# Mutational analysis of a minibinder against a *Hydrogenivirga* heavy-metal-binding protein

The target was a heavy-metal-binding protein from *Hydrogenivirga*, or possibly one domain of it.

Target sequence: MRITTATLLLVLTTFLGISSAQEKFIVSFGDGGFKSYELIDSTCYVYTVKYPKEEKRLPKIMNDLIVSSAINAQRQYSKKGNALINMRISWQIAGKELIIYQVCGDVVRRK

Starting binder sequence: NDDIDYLYFVDENGNEVYEYDAKNFSDDDDDDDIEEDFREFFQLLKAMKGAKSQREQFIQLFAEISPEFAEFLKEFLDQ

All structures and outcomes described here were computed by structure prediction, and none was measured experimentally.

## 1. Asp5Ala + Tyr8Arg + Asp37Gln + Phe41Val

In the starting binder, Asp5 grazed the target, while Tyr8 lay against target Lys24 and paired its backbone with target Phe25 and Val27. On the binder's first helix, Asp37 met target Lys60 and Asn63, and Phe41 covered target Pro59 and Met62.

The candidate was predicted to bind far worse, and no reliable complex emerged. Placing arginine beside a lysine and shrinking a hydrophobic contact could both have contributed.

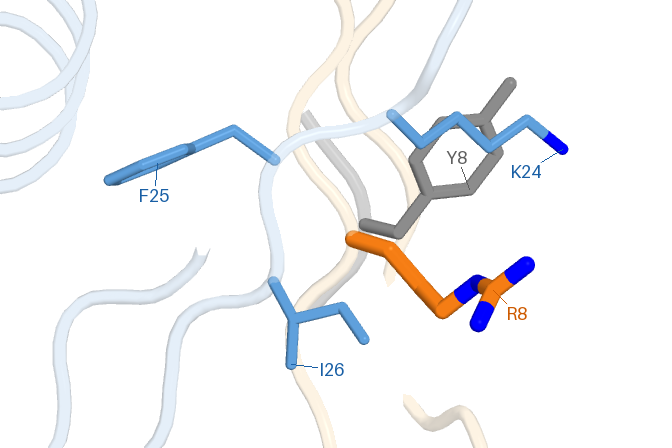
Tyr8Arg near target Lys24, Phe25 and Ile26, with the old side chain gray, the new one orange and target residues blue. The close-ups each come from a single predicted structure, whose polar contacts are dashed; the text goes by what most predictions agree on, which may be fewer bonds.

## 2. Asp2Ser + Glu16Arg + Leu44Met

Binder Asp2 had no stable partner, loop residue Glu16 formed a salt bridge with target Lys24, and helical Leu44 rested against target Asn63 and Ile66.

Predicted affinity was lower. Met44 kept leucine's partners and Ser2 stayed free, but Arg16 brought positive charge close to Lys24, making charge reversal the likeliest cause.

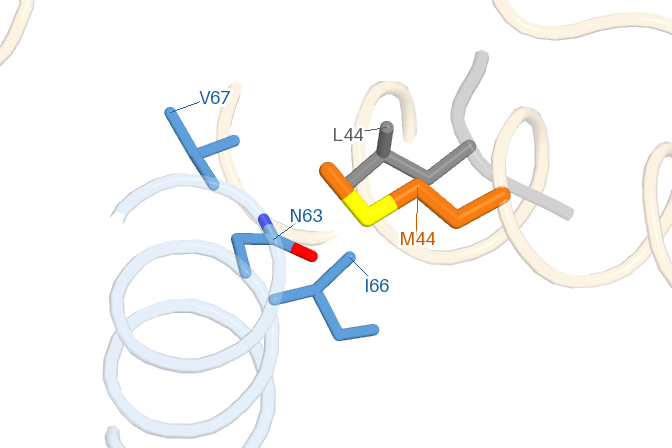
Leu44Met beside target Asn63, Ile66 and Val67.

## 3. Tyr8Asp + Val10Thr + Ala22Gly + Phe38Leu

Tyr8 and Val10, on the binder's first strand, paired with the target's strand and touched its Lys24, Ile26 and Ser28. Binder Ala22 met target Ile71, and Phe38 met target Lys56 and Pro59.

This candidate greatly underperformed in silico. Backbone pairing survived and Asp8 touched Ile26, but the mutated positions lost Lys24, Ser28, Ile71 and Lys56, and the binder's Glu16 salt bridge disappeared. Strand pairing apparently could not compensate for diminished side-chain packing.

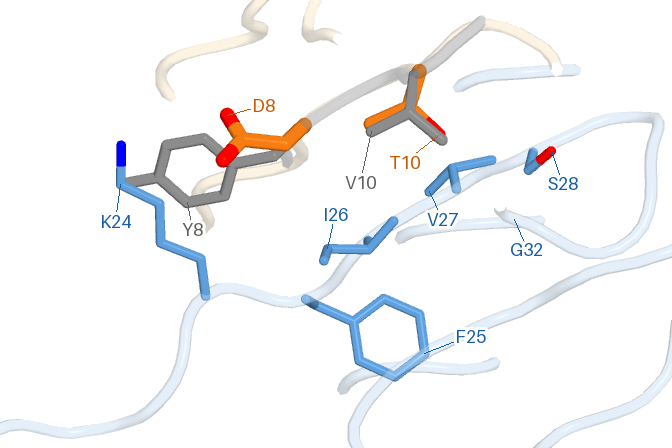
Tyr8Asp + Val10Thr alongside target Lys24 to Ser28 and Gly32.

## 4. Tyr8Asp + Gly14Ala + Asp28Met + Gln54Tyr

Besides Tyr8 in the paired strand, these mutations replaced binder Gly14, which skirted target Gly32 and Gly33, Asp28, which brushed target Lys60, and Gln54, which leaned on target Arg88 from the second helix.

The candidate was predicted to bind much worse, with its placement too uncertain to interpret. Tyr8Asp had now appeared in two unfavorable combinations, although never alone.

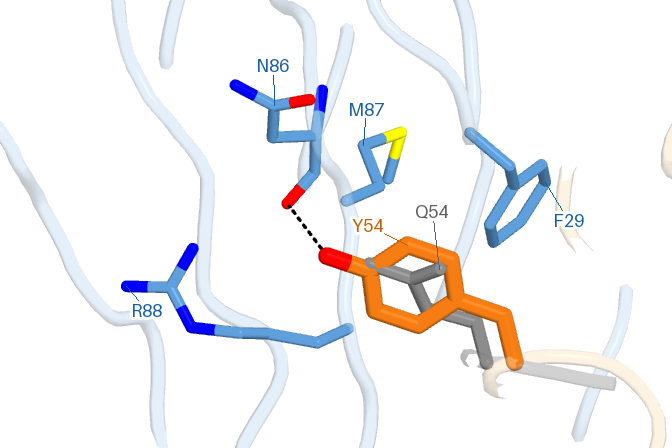
Gln54Tyr near target Phe29, Asn86, Met87 and Arg88.

## 5. Ile4Leu + Glu40Leu + Leu61Asp + Phe62Tyr

Binder Ile4 touched target Arg75, and Glu40 touched target Asn63. On the second helix, Leu61 contacted target Met62, Trp91 and Tyr101, while Phe62 contacted target Leu58 and Met62.

The combination underperformed in silico. Leu4 added Gln74 and Leu40 retained Asn63, but Asp61 kept only Trp91, and Tyr62 exchanged Met62 for Trp91. Introducing a carboxylate and a hydroxyl into this hydrophobic patch was probably costly.

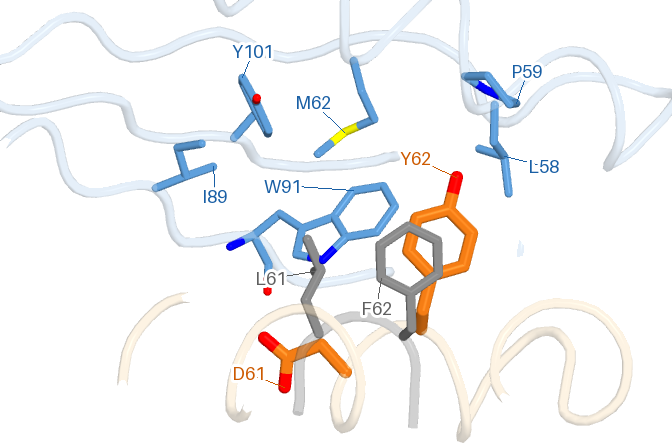
Phe62Tyr + Leu61Asp among target Leu58, Pro59, Met62, Ile89, Trp91 and Tyr101.

## 6. Glu12His + Phe38Glu + Met48Leu + Phe62Lys

Binder Glu12 lay loosely by target Asp31 and Gly33. The other three were helical packing residues: Phe38 against target Lys56 and Pro59, Met48 against target Phe29, and Phe62 against target Leu58 and Met62.

Predicted affinity fell sharply, and the binder could not be placed with confidence. Turning two interface phenylalanines into charged residues plausibly disrupted the hydrophobic face.

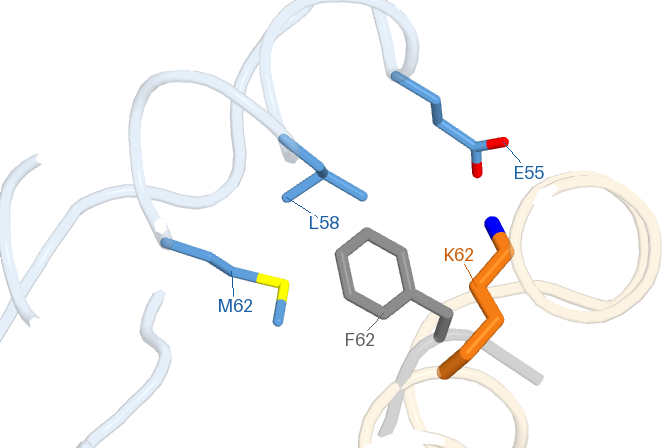
Phe62Lys beside target Glu55, Leu58 and Met62.

## 7. Ile4Asp + Glu40Leu + Leu61Phe

The starting binder still served as the working design, with Ile4 at target Arg75, Glu40 at target Asn63, and Leu61 among target Met62, Trp91 and Tyr101.

This candidate was predicted to bind better and became the working design. Asp4 made a backbone hydrogen bond to target Gln74, Leu40 kept Asn63, and Phe61 contacted Trp91 and Tyr101. Elsewhere, binder Tyr8 reached target Phe25 and binder Phe58 reached target Ile66. A phenyl ring may have suited the two aromatic partners, although no mutation was isolated.

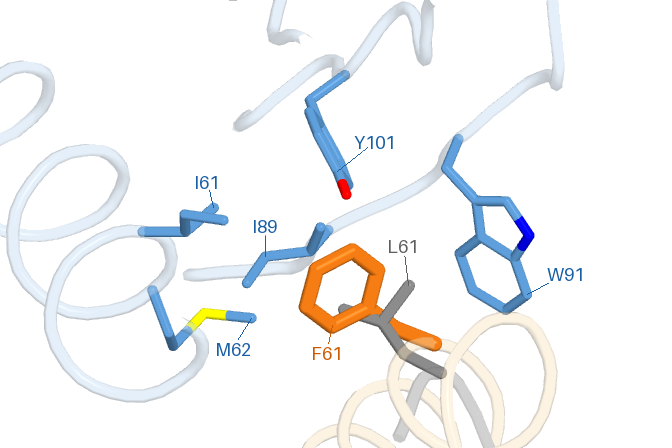
Leu61Phe among target Ile61, Met62, Ile89, Trp91 and Tyr101.

## 8. Tyr8His + Phe41Leu + Phe61Trp + Phe69Ile

All four original residues were aromatic. Binder Tyr8 spanned target Lys24 to Ile26, Phe41 covered target Pro59 and Met62, Phe61 met target Trp91 and Tyr101, and third-helix Phe69 met target Leu58 and Pro59.

The candidate fell far below the working design in silico. His8 lost Phe25, Leu41 lost Met62, and Ile69 made only glancing contact. Trp61 gained Met62 and Ile93 but left Tyr101. The smaller replacements probably filled their sites less completely.

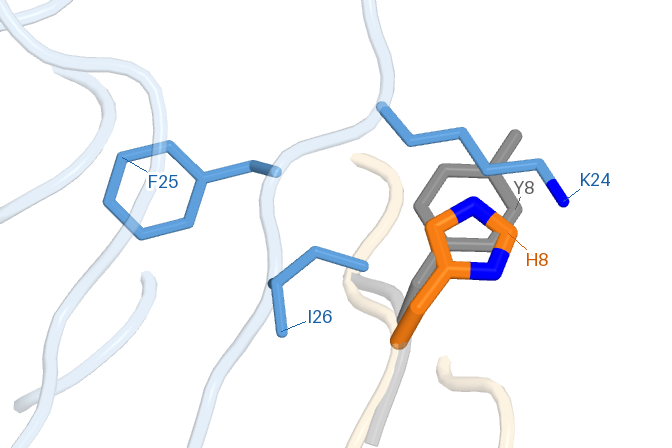
Tyr8His beside target Lys24, Phe25 and Ile26.

## 9. Asp3Gly + Tyr6Arg + Tyr8Lys

Binder Asp3 touched target Gln22, Tyr6 made a backbone hydrogen bond to target Gln74, and Tyr8 lay along target Lys24 to Ile26.

Binding was predicted to be worse. Gly3 lost its partner, and Lys8 retained backbone pairing but packed only against Lys24. Arg6 added a backbone bond with Phe25 yet also approached Lys24, whose salt bridge with binder Glu16 vanished. Crowded positive charge and reduced packing were both plausible causes.

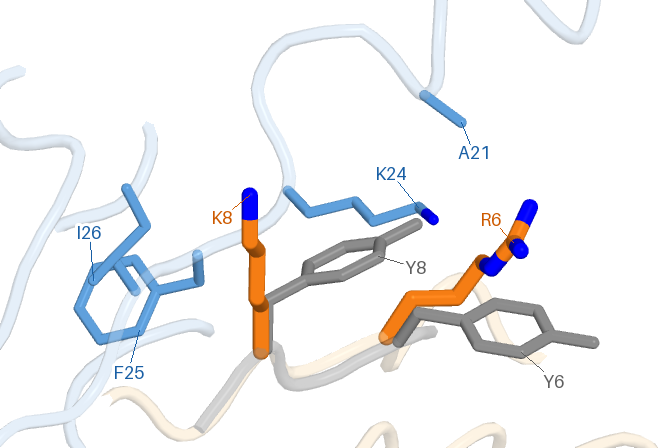
Tyr8Lys + Tyr6Arg near target Ala21, Lys24, Phe25 and Ile26.

## 10. Leu7Asp + Phe9Tyr + Gln54Ile

On the binder's first strand, Leu7 contacted target Val27, Ala70 and Gln74, and Phe9 contacted target Val27 and Ile66. Binder Gln54 hydrogen-bonded to target Asn86 and the Phe29 backbone.

Predicted affinity was far lower, and no dependable arrangement was found. The mutations put polar groups against a largely nonpolar surface and removed a hydrogen-bonding amide, either of which could have been damaging.

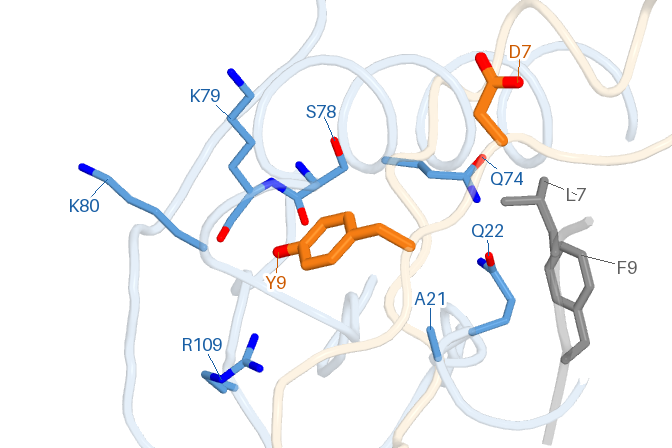
Leu7Asp + Phe9Tyr laid onto the earlier design's pose, with target residues including Gln22, Gln74, Ser78 and Arg109.

## 11. Phe61Gln

This single mutation replaced the binder ring lying against target Trp91 and Tyr101.

The candidate underperformed in silico. Gln61 retained only Trp91, and binder Phe58 and Glu64 lost target Ile66 and Trp91, respectively. Together with the earlier aspartate, this suggested that polar side chains suited the site poorly.

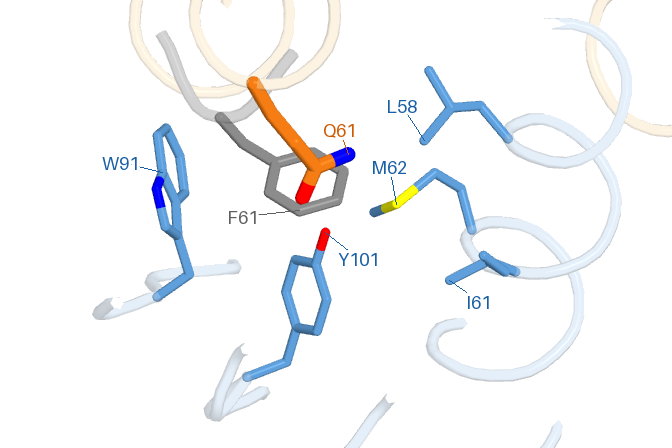
Phe61Gln among target Leu58, Ile61, Met62, Trp91 and Tyr101.

## 12. Gln54Glu

Binder Gln54 rested on target Arg88 while hydrogen-bonding to target Asn86 and the Phe29 backbone.

The mutation lowered predicted affinity. Glu54 found no lasting partner, despite the nearby arginine. Glutamate lacks the amide's hydrogen-bond donor, which probably mattered in this working design.

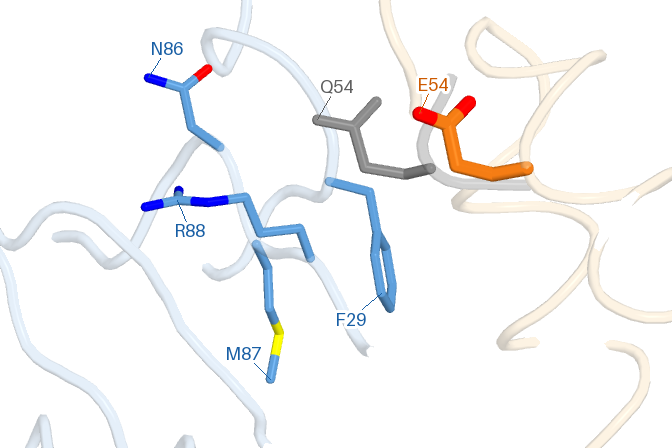
Gln54Glu near target Phe29, Asn86, Met87 and Arg88.

## 13. Ala22Ile

Ala22, in a binder loop, presented its methyl group to target Ile71.

The candidate outperformed the working design in silico and replaced it. Ile22 had the same partner, so the gain probably came from fuller coverage of that hydrophobic side chain, consistent with the lost contact when glycine occupied this position.

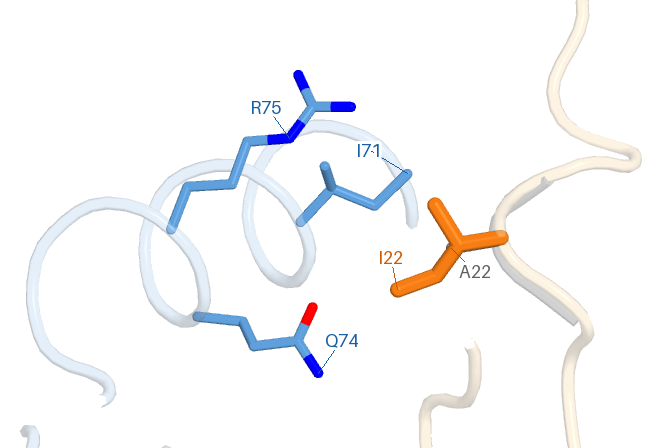
Ala22Ile beside target Ile71, Gln74 and Arg75.

## 14. Asp37Asn + Phe38Leu + Phe41Met + Gln54Glu

On the binder's first helix, Asp37 met target Lys60 and Asn63, Phe38 met target Pro59, and Phe41 met target Pro59 and Met62. Binder Gln54 hydrogen-bonded to target Phe29 and Asn86.

Predicted affinity was higher, and all four mutations were carried forward. The first three positions kept their partners, with Met41 adding a backbone hydrogen bond to Asn63, while Glu54 merely touched Phe29. New backbone bonds joined binder Glu12, Gly14 and Asp29 to target Gly33, Gly32 and Arg57, respectively.

A slight reseating of the binder may have explained the gain. Gln54Glu had been unfavorable alone, so it was either outweighed or better tolerated here.

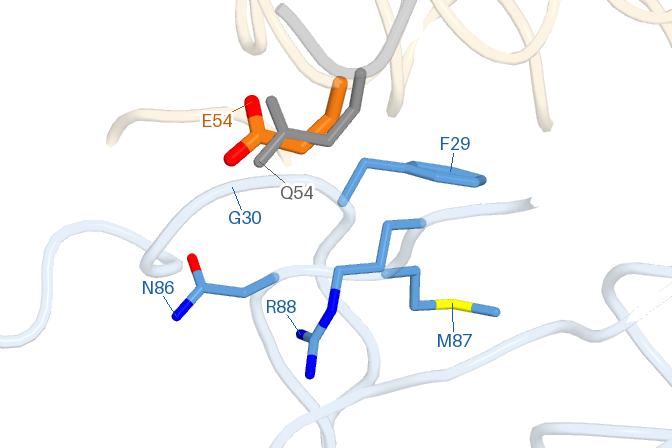
Gln54Glu near target Phe29, Gly30, Asn86, Met87 and Arg88.

## 15. Asp3Pro + Asp11Tyr + Asp29Ala + Gln57Lys

Binder Asp3 and Asp11 made only marginal contacts, and Asp29 had a backbone bond to target Arg57. Second-helix Gln57 touched target Arg88 and hydrogen-bonded to the target's Ile89 backbone.

The candidate was predicted to bind far worse. Pro3 stayed peripheral, Tyr11 had no stable partner, and Ala29 kept its bond. Lys57 still bonded to Ile89 but left Arg88 for Trp91. The binder's backbone bonds to target Gly32, Gly33 and Gln74 from residues 14, 12 and 4 disappeared, suggesting disturbed loops.

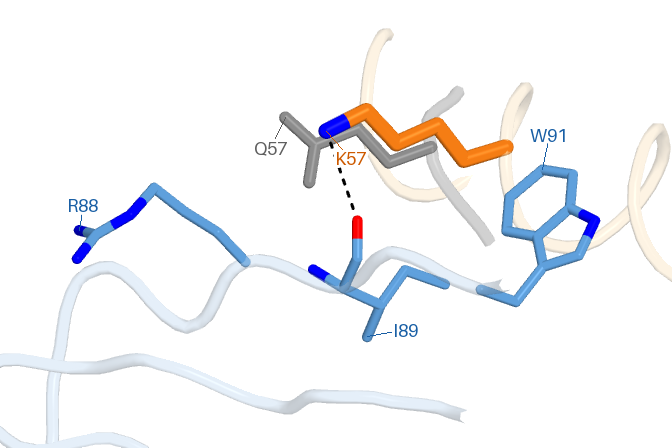
Gln57Lys beside target Arg88, Ile89 and Trp91.

## 16. Asp4Asn + Gln57Asp + Ile65Thr

Binder Asp4 bonded to target Gln74, and Gln57 engaged target Arg88 and Ile89. Ile65, late in the second helix, contacted target Tyr51, Pro52 and Ile99.

A large drop in predicted affinity followed. Asn4 kept its bond, but Asp57 touched only Trp91, and Thr65 traded Pro52 and Ile99 for Leu58. The bonds to target Gly32 and Gly33 were lost again. Shorter side chains at 57 and 65 probably lacked the necessary reach.

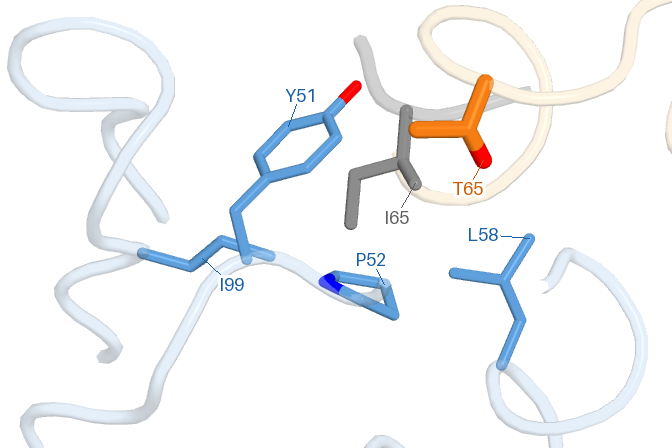
Ile65Thr among target Tyr51, Pro52, Leu58 and Ile99.

## 17. Gln60Phe + Phe62Tyr + Glu68Gly

Binder Gln60 touched target Trp91, Phe62 nestled among target Leu58, Ile61, Met62 and Leu65, and Glu68 sat near the like-charged target Glu55.

The candidate underperformed by a wide margin in silico. Phe60 kept Trp91, while Tyr62 hydrogen-bonded to the Leu58 backbone but lost Ile61 and Leu65. The bonds to target Gly32 and Gly33 also disappeared. The hydroxyl may have displaced the ring, and Gly68, though relieving repulsion, may have loosened the binder's third helix.

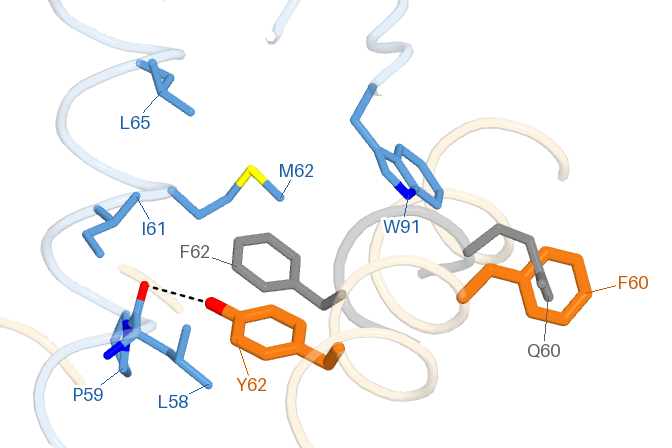
Phe62Tyr + Gln60Phe among target Leu58, Pro59, Ile61, Met62, Leu65 and Trp91.

## Final design and requirements of the target

Candidate 14 was the best overall, with a confidently modelled interface and far higher predicted affinity than the starting binder. It carried Ile4Asp + Ala22Ile + Asp37Asn + Phe38Leu + Glu40Leu + Phe41Met + Gln54Glu + Leu61Phe.

Final binder sequence: NDDDDYLYFVDENGNEVYEYDIKNFSDDDDDDDIEENLRLMFQLLKAMKGAKSEREQFIQFFAEISPEFAEFLKEFLDQ

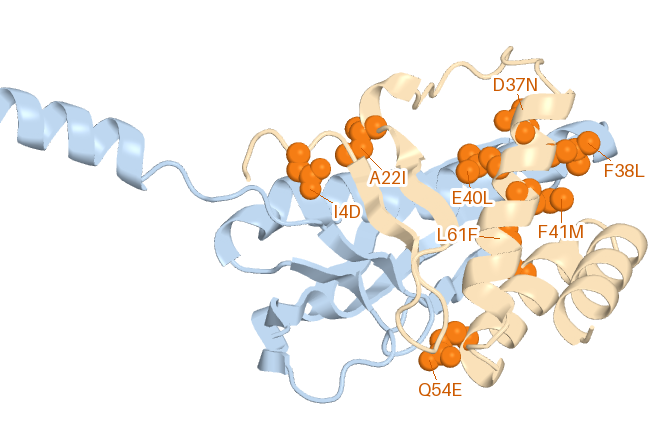
The final complex, with the target pale blue, the binder pale orange and side chains differing from the start as orange spheres.

The predictions favored a binder strand paired with target Phe25 to Val27, carrying hydrophobic or aromatic side chains at Leu7, Tyr8, Phe9 and Val10. Nearby, they favored acidic Glu16 opposite target Lys24, a larger hydrophobe at binder position 22 against target Ile71, and loop backbones reaching target Gly32 and Gly33.

On the binder's helices, they favored nonpolar residues at 38, 41 and 44 along target Pro59, Met62 and Ile66, and Met48 against target Phe29. Binder Phe58, Phe61, Phe62 and Ile65 covered the hydrophobic surface around target Leu65, Ile89, Trp91, Ile99 and Tyr101, with Gln57 hydrogen-bonding at its edge.

The predictions disfavored positive charge near target Lys24, replacement of binder Tyr8, and polar groups at binder positions 7, 9, 61, 62 and 65. Only the effects of Phe61Gln, Gln54Glu and Ala22Ile were computed in isolation, so the remaining preferences were inferred from combinations and contacts.